The target is a putative transcriptional regulator of the AsnC family from Nitrososphaerota, possibly just one domain of the full protein. The site consists of two loops, the start of a helix and the adjoining strands, and it mixes hydrophobic and charged side chains. The binder is a nanobody with three variable loops, CDR1 to CDR3.

Target sequence: MYNELMVSAFVLVNCHFPFDVKIADEVSKLPFVSNVYRTEGRYDLLIKLNADTEDKLKERISGDINTIHGIDATITLTIA

Starting nanobody: QVQLQESGGGLVQAGGSLRLSCAASGTISSFGALGWYRQAPGKERELVAGIKRYGRTSYADSVKSRFTISRDNAKNTVYLQMNSLKPEDTAVYYCAARGRDTDVFDYWGQGTQVTVSS

Computed backbone of the complex, before any changes:
Amino acid sequence: MYNELMVSAFVLVNCHFPFDVKIADEVSKLPFVSNVYRTEGRYDLLIKLNADTEDKLKERISGDINTIHGIDATITLTIA
Amino acid sequence: QVQLQESGGGLVQAGGSLRLSCAASGTISSFGALGWYRQAPGKERELVAGIKRYGRTSYADSVKSRFTISRDNAKNTVYLQMNSLKPEDTAVYYCAARGRDTDVFDYWGQGTQVTVSS
């Protein structure tokens, strides 16, 4: 099993008030999302994403994450 | 069982200010979000201002720059400072809270009337 073949990133997410549970549920259903953590502090969610390449990872973030209704802001943290 | 009690409503002239308070009988720091909603006669209840557990705020466009939500965890109280009041701000104002594991506001105060005369 090739557990290390994927490229990964974490995304911090702020959800439109008052929602965060609904958004966490929607994101958790995406096939390229392996983990969703509800967090406290400056951000509402921390998401782990996986893709075959960095270019695909960027496409998922810009096309599938950032376009979700109810996401106000994101910050991407790449894994070295 | 948490109870929420609003105070500070009343009659005020346009351009005036009011400060609403919402006292909680339980610990407010355990809620995921606190908010102020309002309902004018014949209209649906609408969000006015909200504050998440660690201080991030949100406001309805109609009240931005005029209203400020804040909280005092030591006093178990949330506030709404309302400045530059307009007649269209006339409504019953409700304090509300939701838990950390739901988006649903399950805890509501009885409401306090705010009337802004021209």

Residues are numbered sequentially along each chain, without an antibody numbering scheme. All structures and binding effects here are computed, not observed in experiments. Each variant makes one swap in the binder and is compared with the parent sequence, the best design up to that point.

## Aspartate 103 to histidine

The binder's Asp103, in CDR3, rests against target Phe19 and Val21 and hydrogen-bonds to the backbone of Asp20, Val21 and Lys22. Introduced into the binder, histidine gives a lower predicted affinity, so the parent stays.

His103 touches only target Lys22. Those target residues begin a helix, where exposed backbone NH groups welcome a carboxylate, and histidine probably cannot supply the same cap.

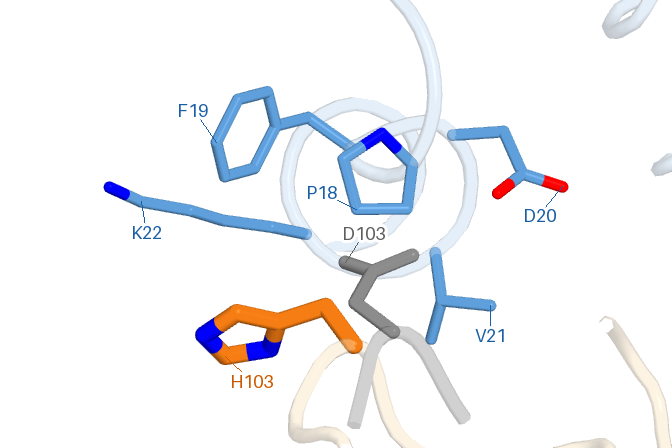
Aspartate 103 to histidine beside target Pro18 to Lys22, with the old side chain gray, the new one orange and target residues blue. These views use one predicted model apiece and draw its polar contacts as dashes; some don't hold up in repeat predictions, and the text doesn't count them.

## Tyrosine 54 to leucine

In CDR2, the binder's Tyr54 lies against target Glu40 and Gly41 and hydrogen-bonds to Glu40. The predicted effect of leucine on binding is favorable, and this variant becomes the parent sequence.

Leu54 keeps both packing contacts without the hydrogen bond, while binder Lys52 loses its bond to the target's Phe19 backbone. A compact hydrophobic group may fit this loop better, though the contacts alone don't explain the gain.

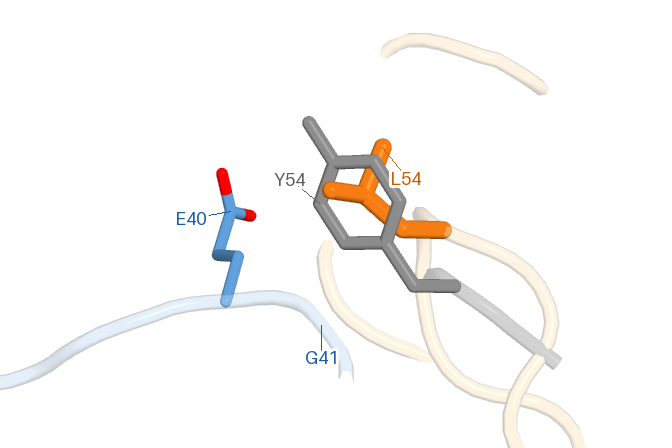
Tyrosine 54 to leucine, with target Glu40 and Gly41.

## Phenylalanine 105 to tryptophan

The binder's Phe105, in CDR3, sits against target Phe17 and Pro18. According to the structural model, tryptophan greatly decreases binding, and it is dropped.

Trp105 reaches both partners, but binder Arg98 and Asp103 lose their hydrogen bonds to the backbone of target Pro18 and Asp20, respectively. The larger ring probably nudges its neighbors out of place.

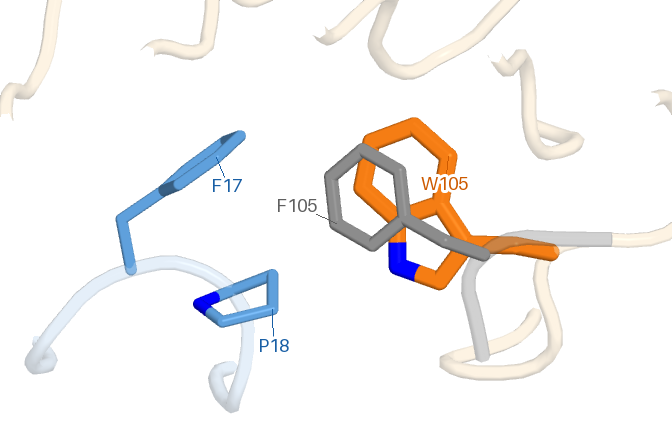
Phenylalanine 105 to tryptophan, with target Phe17 and Pro18.

## Aspartate 103 to threonine

The binder's Asp103 still bonds to the backbone at the start of the target helix. With threonine there, predicted affinity is severely compromised, and the parent is kept.

Thr103 touches target Val21 and Lys22 without those hydrogen bonds, and binder Leu54 slips off target Gly41. A neutral hydroxyl seems a poor substitute for the carboxylate.

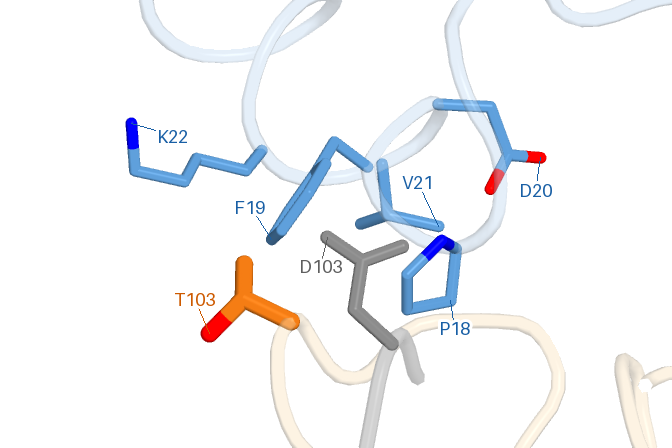
Aspartate 103 to threonine, with target Pro18 to Lys22.

## Phenylalanine 105 to tyrosine

This swap adds a hydroxyl to the binder ring that meets target Phe17 and Pro18. The modelled effect on binding is strongly unfavorable, so phenylalanine stays.

Tyr105 contacts only Pro18, and binder Arg56 loses its hydrogen bond to target Asn14. As with tryptophan, there may be little room for extra atoms.

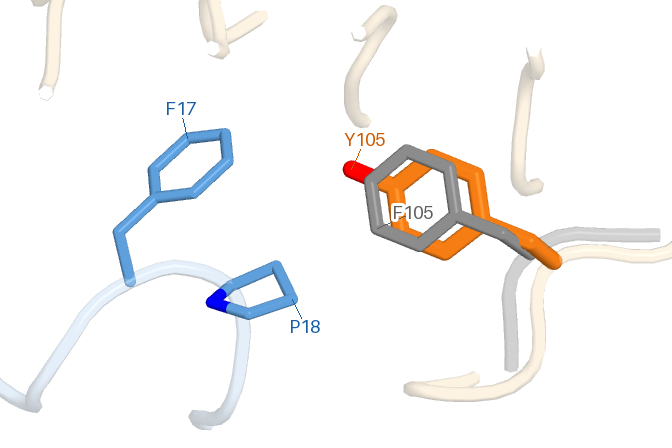
Phenylalanine 105 to tyrosine, with target Phe17 and Pro18.

## Valine 104 to isoleucine

The binder's Val104, in CDR3, has no consistent contact with the target. In the model, isoleucine leaves binding essentially unaffected, and the parent stands.

Ile104 makes no lasting contact either, so its extra carbon presumably has nothing to engage.

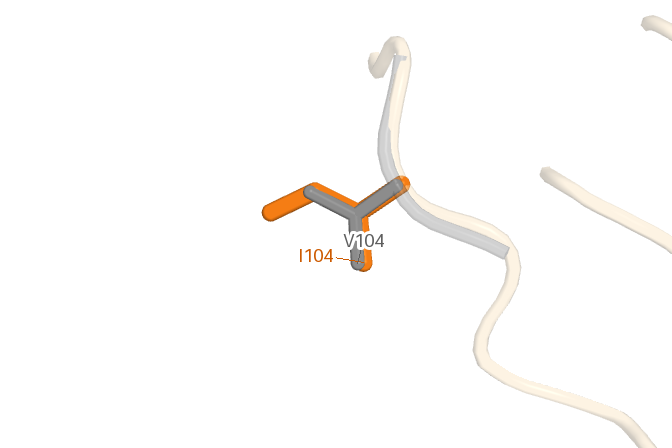
Valine 104 to isoleucine, with no target residue close enough to draw.

## Glycine 50 to glutamate

The binder's Gly50, in CDR2, only grazes target Phe17. Introduced here, glutamate gives a far lower predicted affinity and is discarded.

The model finds no reliable way to dock this variant. Glycine probably leaves room for the Phe17 ring, which a long, charged side chain would crowd.

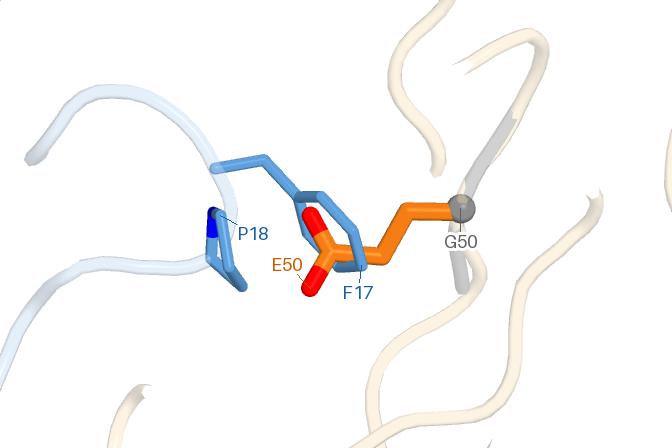
Glycine 50 to glutamate near target Phe17 and Pro18, with the variant laid onto the parent's pose.

## Serine 58 to lysine

The binder's Ser58, also in CDR2, touches target Phe17. Lysine is predicted to be highly unfavorable for binding, and the parent is unchanged.

Lys58 keeps that contact and even adds a salt bridge to target Asp72, so the contacts don't explain the drop. Confining a bulky, charged group beside the ring may cost more than the bridge returns.

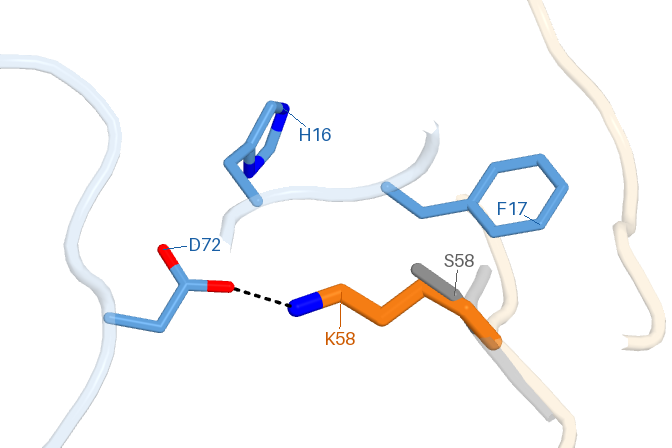
Serine 58 to lysine, with target His16, Phe17 and Asp72.

## Serine 58 to aspartate

The same binder serine, next to target Phe17, now takes a negative charge. According to the model, aspartate decreases binding, so serine stays.

Asp58 still meets Phe17, but binder Arg56 loses a hydrogen bond to the target's Gly41 backbone. With both charges disfavored, this spot seems to suit a small, neutral residue.

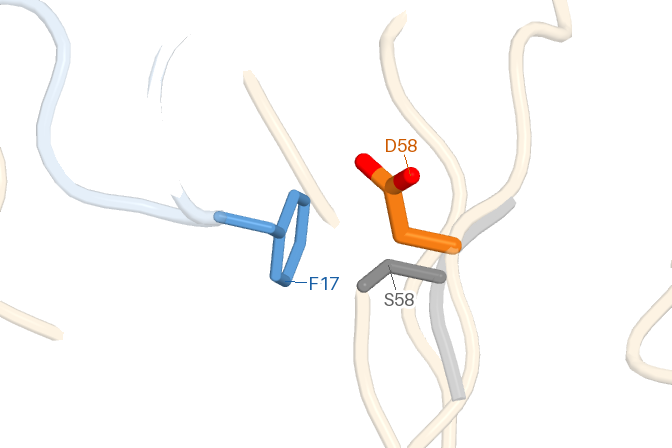
Serine 58 to aspartate, with target Phe17.

## Lysine 52 to tyrosine

The binder's Lys52, in CDR2, lies against target Phe17 and forms salt bridges with Asp20 and Asp44. With tyrosine in its place, computed affinity falls sharply, and the swap is set aside.

No dependable complex emerges. Lysine offers a hydrocarbon stem to the ring and a positive tip to the two acids, a pairing that tyrosine probably cannot imitate.

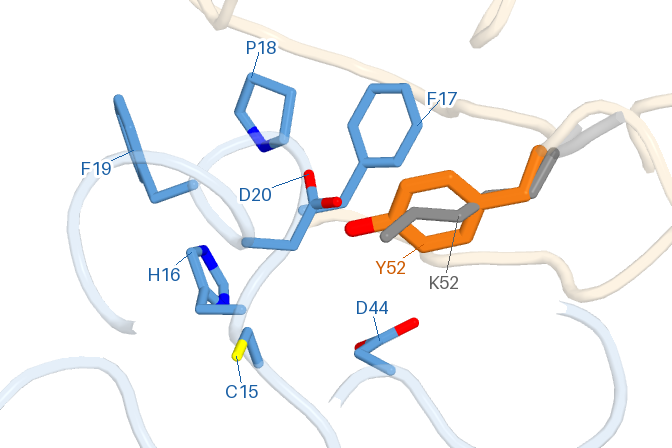
Lysine 52 to tyrosine, with target residues including Phe17, Asp20 and Asp44.

## Phenylalanine 105 to valine

Here a smaller side chain replaces the binder ring that covers target Phe17 and Pro18. Its predicted effect on binding is very unfavorable, and the parent is retained.

The variant's placement on the target is uncertain. Valine is likely too short to span both residues, which, together with the larger rings, suggests a close fit for phenylalanine.

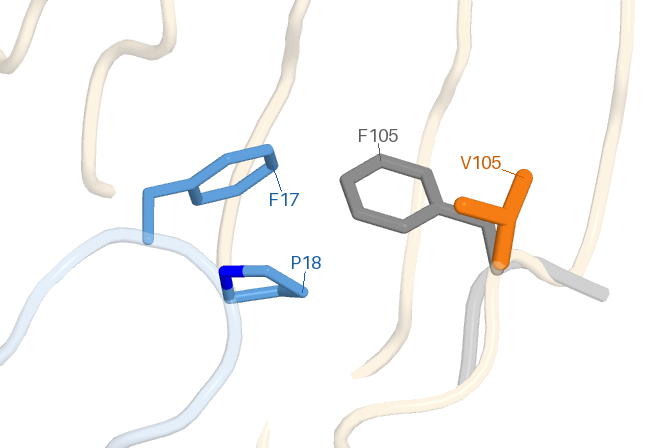
Phenylalanine 105 to valine, with target Phe17 and Pro18.

## Arginine 98 to lysine

The binder's Arg98, in CDR3, touches target Pro18 and hydrogen-bonds to its backbone. It also forms a salt bridge with target Asp20 and sits near the like-charged Arg38. According to the structural model, lysine increases binding, and the swap joins Leu54 in the parent sequence.

Lys98 keeps only the packing against Pro18. Binder Asp103 now touches Pro18 too, and is no longer close to the negative charge of target Asp20. Easing two repulsions may outweigh the lost polar bonds.

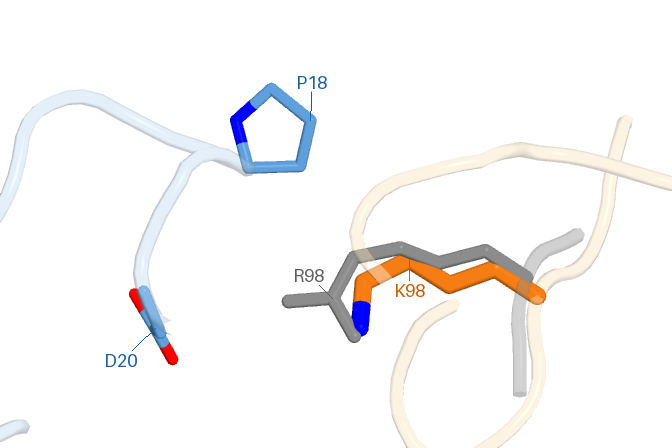
Arginine 98 to lysine, with target Pro18 and Asp20.

## Aspartate 103 to threonine, beside Lys98

In the updated parent, binder Asp103 touches target Pro18, Phe19 and Val21 and still caps the helix. Introduced into this binder, threonine gives a much weaker predicted affinity and is not kept.

Thr103 contacts only target Phe19. The backbone hydrogen bonds vanish in both backgrounds, making their loss the likely cause.

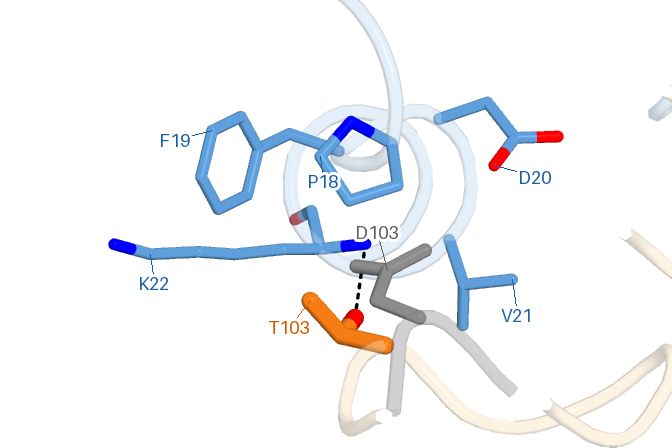
Aspartate 103 to threonine in the Lys98 parent, with target Pro18 to Lys22.

## Arginine 100 to phenylalanine

The binder's Arg100, in CDR3, forms a salt bridge with target Glu40, while its backbone hydrogen-bonds to target Arg38. Phenylalanine has no appreciable effect on predicted binding, so arginine remains.

Phe100 preserves the backbone bond and lies against Arg38 and Glu40. Either this packing offsets the lost bridge, or the side chain matters little.

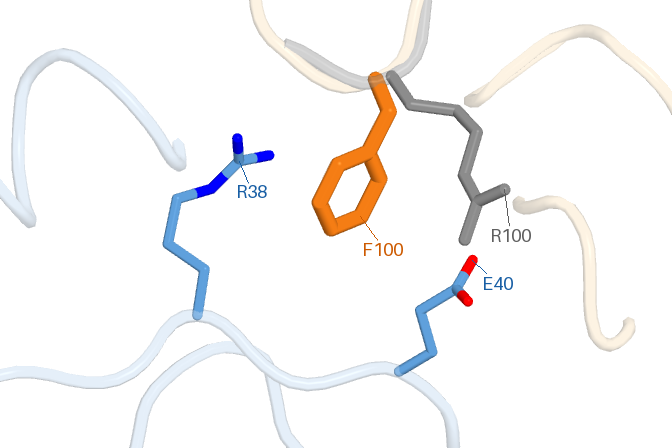
Arginine 100 to phenylalanine, with target Arg38 and Glu40.

## Aspartate 103 to glutamate

This swap keeps the charge of the binder's helix-capping aspartate, which bonds to target Asp20, Val21 and Lys22, but adds a carbon. In the model, glutamate greatly decreases binding, and the parent stays.

Glu103 touches and hydrogen-bonds to Lys22 alone. Charge is apparently not enough, as the carboxylate also needs the right reach.

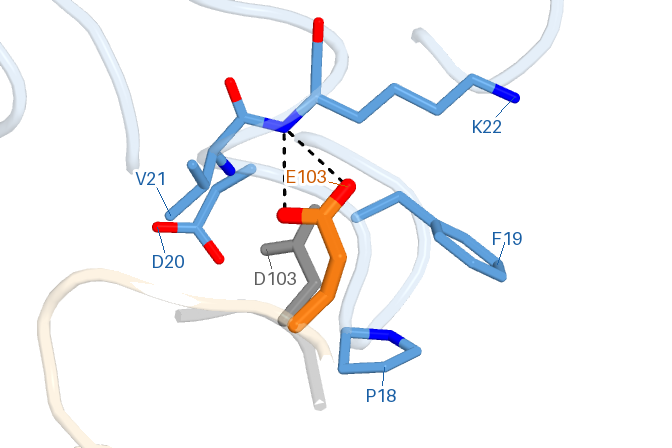
Aspartate 103 to glutamate, with target Pro18 to Lys22.

## Glycine 50 to arginine

The binder's Gly50, at the fringe of target Phe17, receives a long, positive side chain. Predicted affinity is badly compromised, and glycine is retained.

Arg50 reaches target Phe17, Asp20 and Asp44, but the nanobody shifts. Despite new contacts elsewhere, binder Ala33 and Lys52 leave Phe17, and Lys52 loses its bridge to Asp20. Like glutamate, arginine probably takes up space the original arrangement needs.

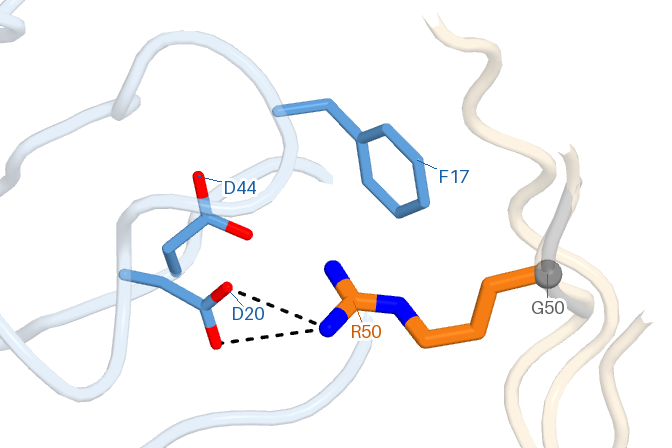
Glycine 50 to arginine near target Phe17, Asp20 and Asp44, with the parent laid onto the new pose.

## Isoleucine 51 to valine

The binder's Ile51, in CDR2, makes only glancing contact with target Phe17. The computed effect of valine on binding is negligible, and the parent carries on.

Val51 is equally peripheral, so trimming a carbon likely changes little at the interface.

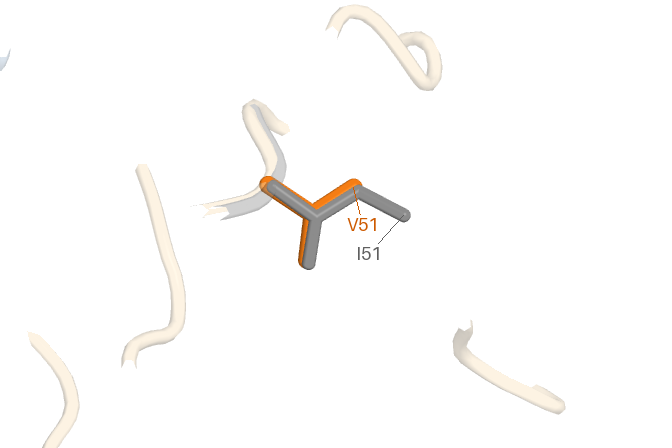
Isoleucine 51 to valine, with no target residue close enough to draw.

## Arginine 100 to lysine

Binder Arg100 pairs with target Glu40 through its side chain and with Arg38 through its backbone. According to the model, lysine leaves binding about the same, and it is not adopted.

Lys100 keeps the backbone bond but loses the salt bridge, with no new packing. That bridge therefore seems to contribute little.

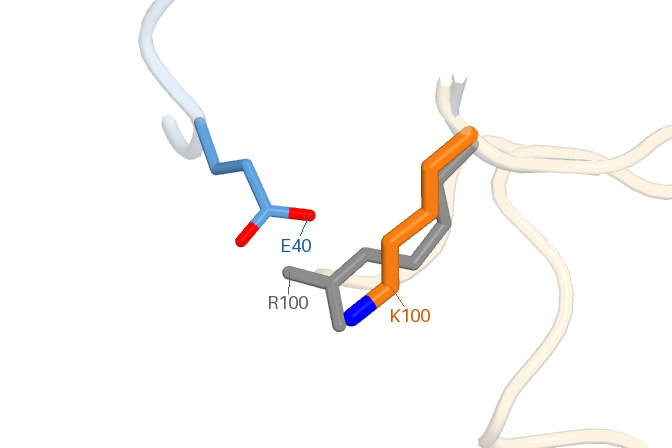
Arginine 100 to lysine, with target Glu40.

## Aspartate 101 to histidine

The binder's Asp101, in CDR3, forms a salt bridge with target Arg38. Introduced into the binder, histidine roughly conserves predicted affinity, so the parent stays.

His101 just brushes target Val21 and Arg38. The lost bridge may be exposed enough that water largely replaces it.

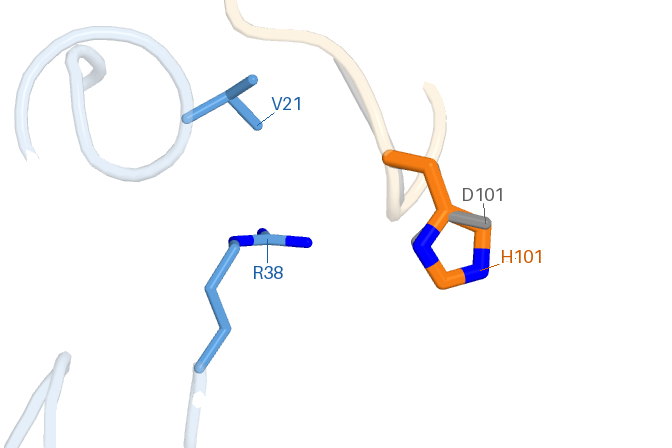
Aspartate 101 to histidine, with target Val21 and Arg38.

## What the target wants

The best design carries two swaps, tyrosine 54 to leucine and arginine 98 to lysine. It is predicted to bind far better than the starting nanobody, with a confidently modelled interface.

Final sequence: QVQLQESGGGLVQAGGSLRLSCAASGTISSFGALGWYRQAPGKERELVAGIKRLGRTSYADSVKSRFTISRDNAKNTVYLQMNSLKPEDTAVYYCAAKGRDTDVFDYWGQGTQVTVSS

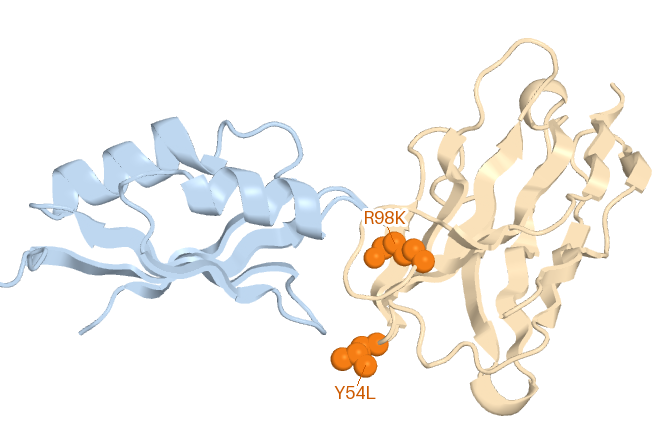
The final complex, with the target pale blue, the binder pale orange and the side chains changed from the start as orange spheres.

The predictions favor a snug pocket around target Phe17. On the binder, that means phenylalanine at 105, glycine at 50 to leave room, and a small, neutral serine at 58. Binder Ala33 and Leu47 also line this pocket but were not varied.

Two charged binder residues appear to anchor the interface: Lys52, between target Asp20 and Asp44, and Asp103, with the length and charge to cap the target helix. Nearby, the models prefer leucine to tyrosine at 54, against target Glu40 and Gly41, and lysine to arginine at 98, against target Pro18. Binder positions 51, 100, 101 and 104 tolerate the swaps tried.

The predictions argue against resizing Phe105, replacing either anchor, or putting bulk and charge at 50 or 58. They also favor fit over extra polar bonds, since both gains give up such bonds, while the variants that add salt bridges fare much worse.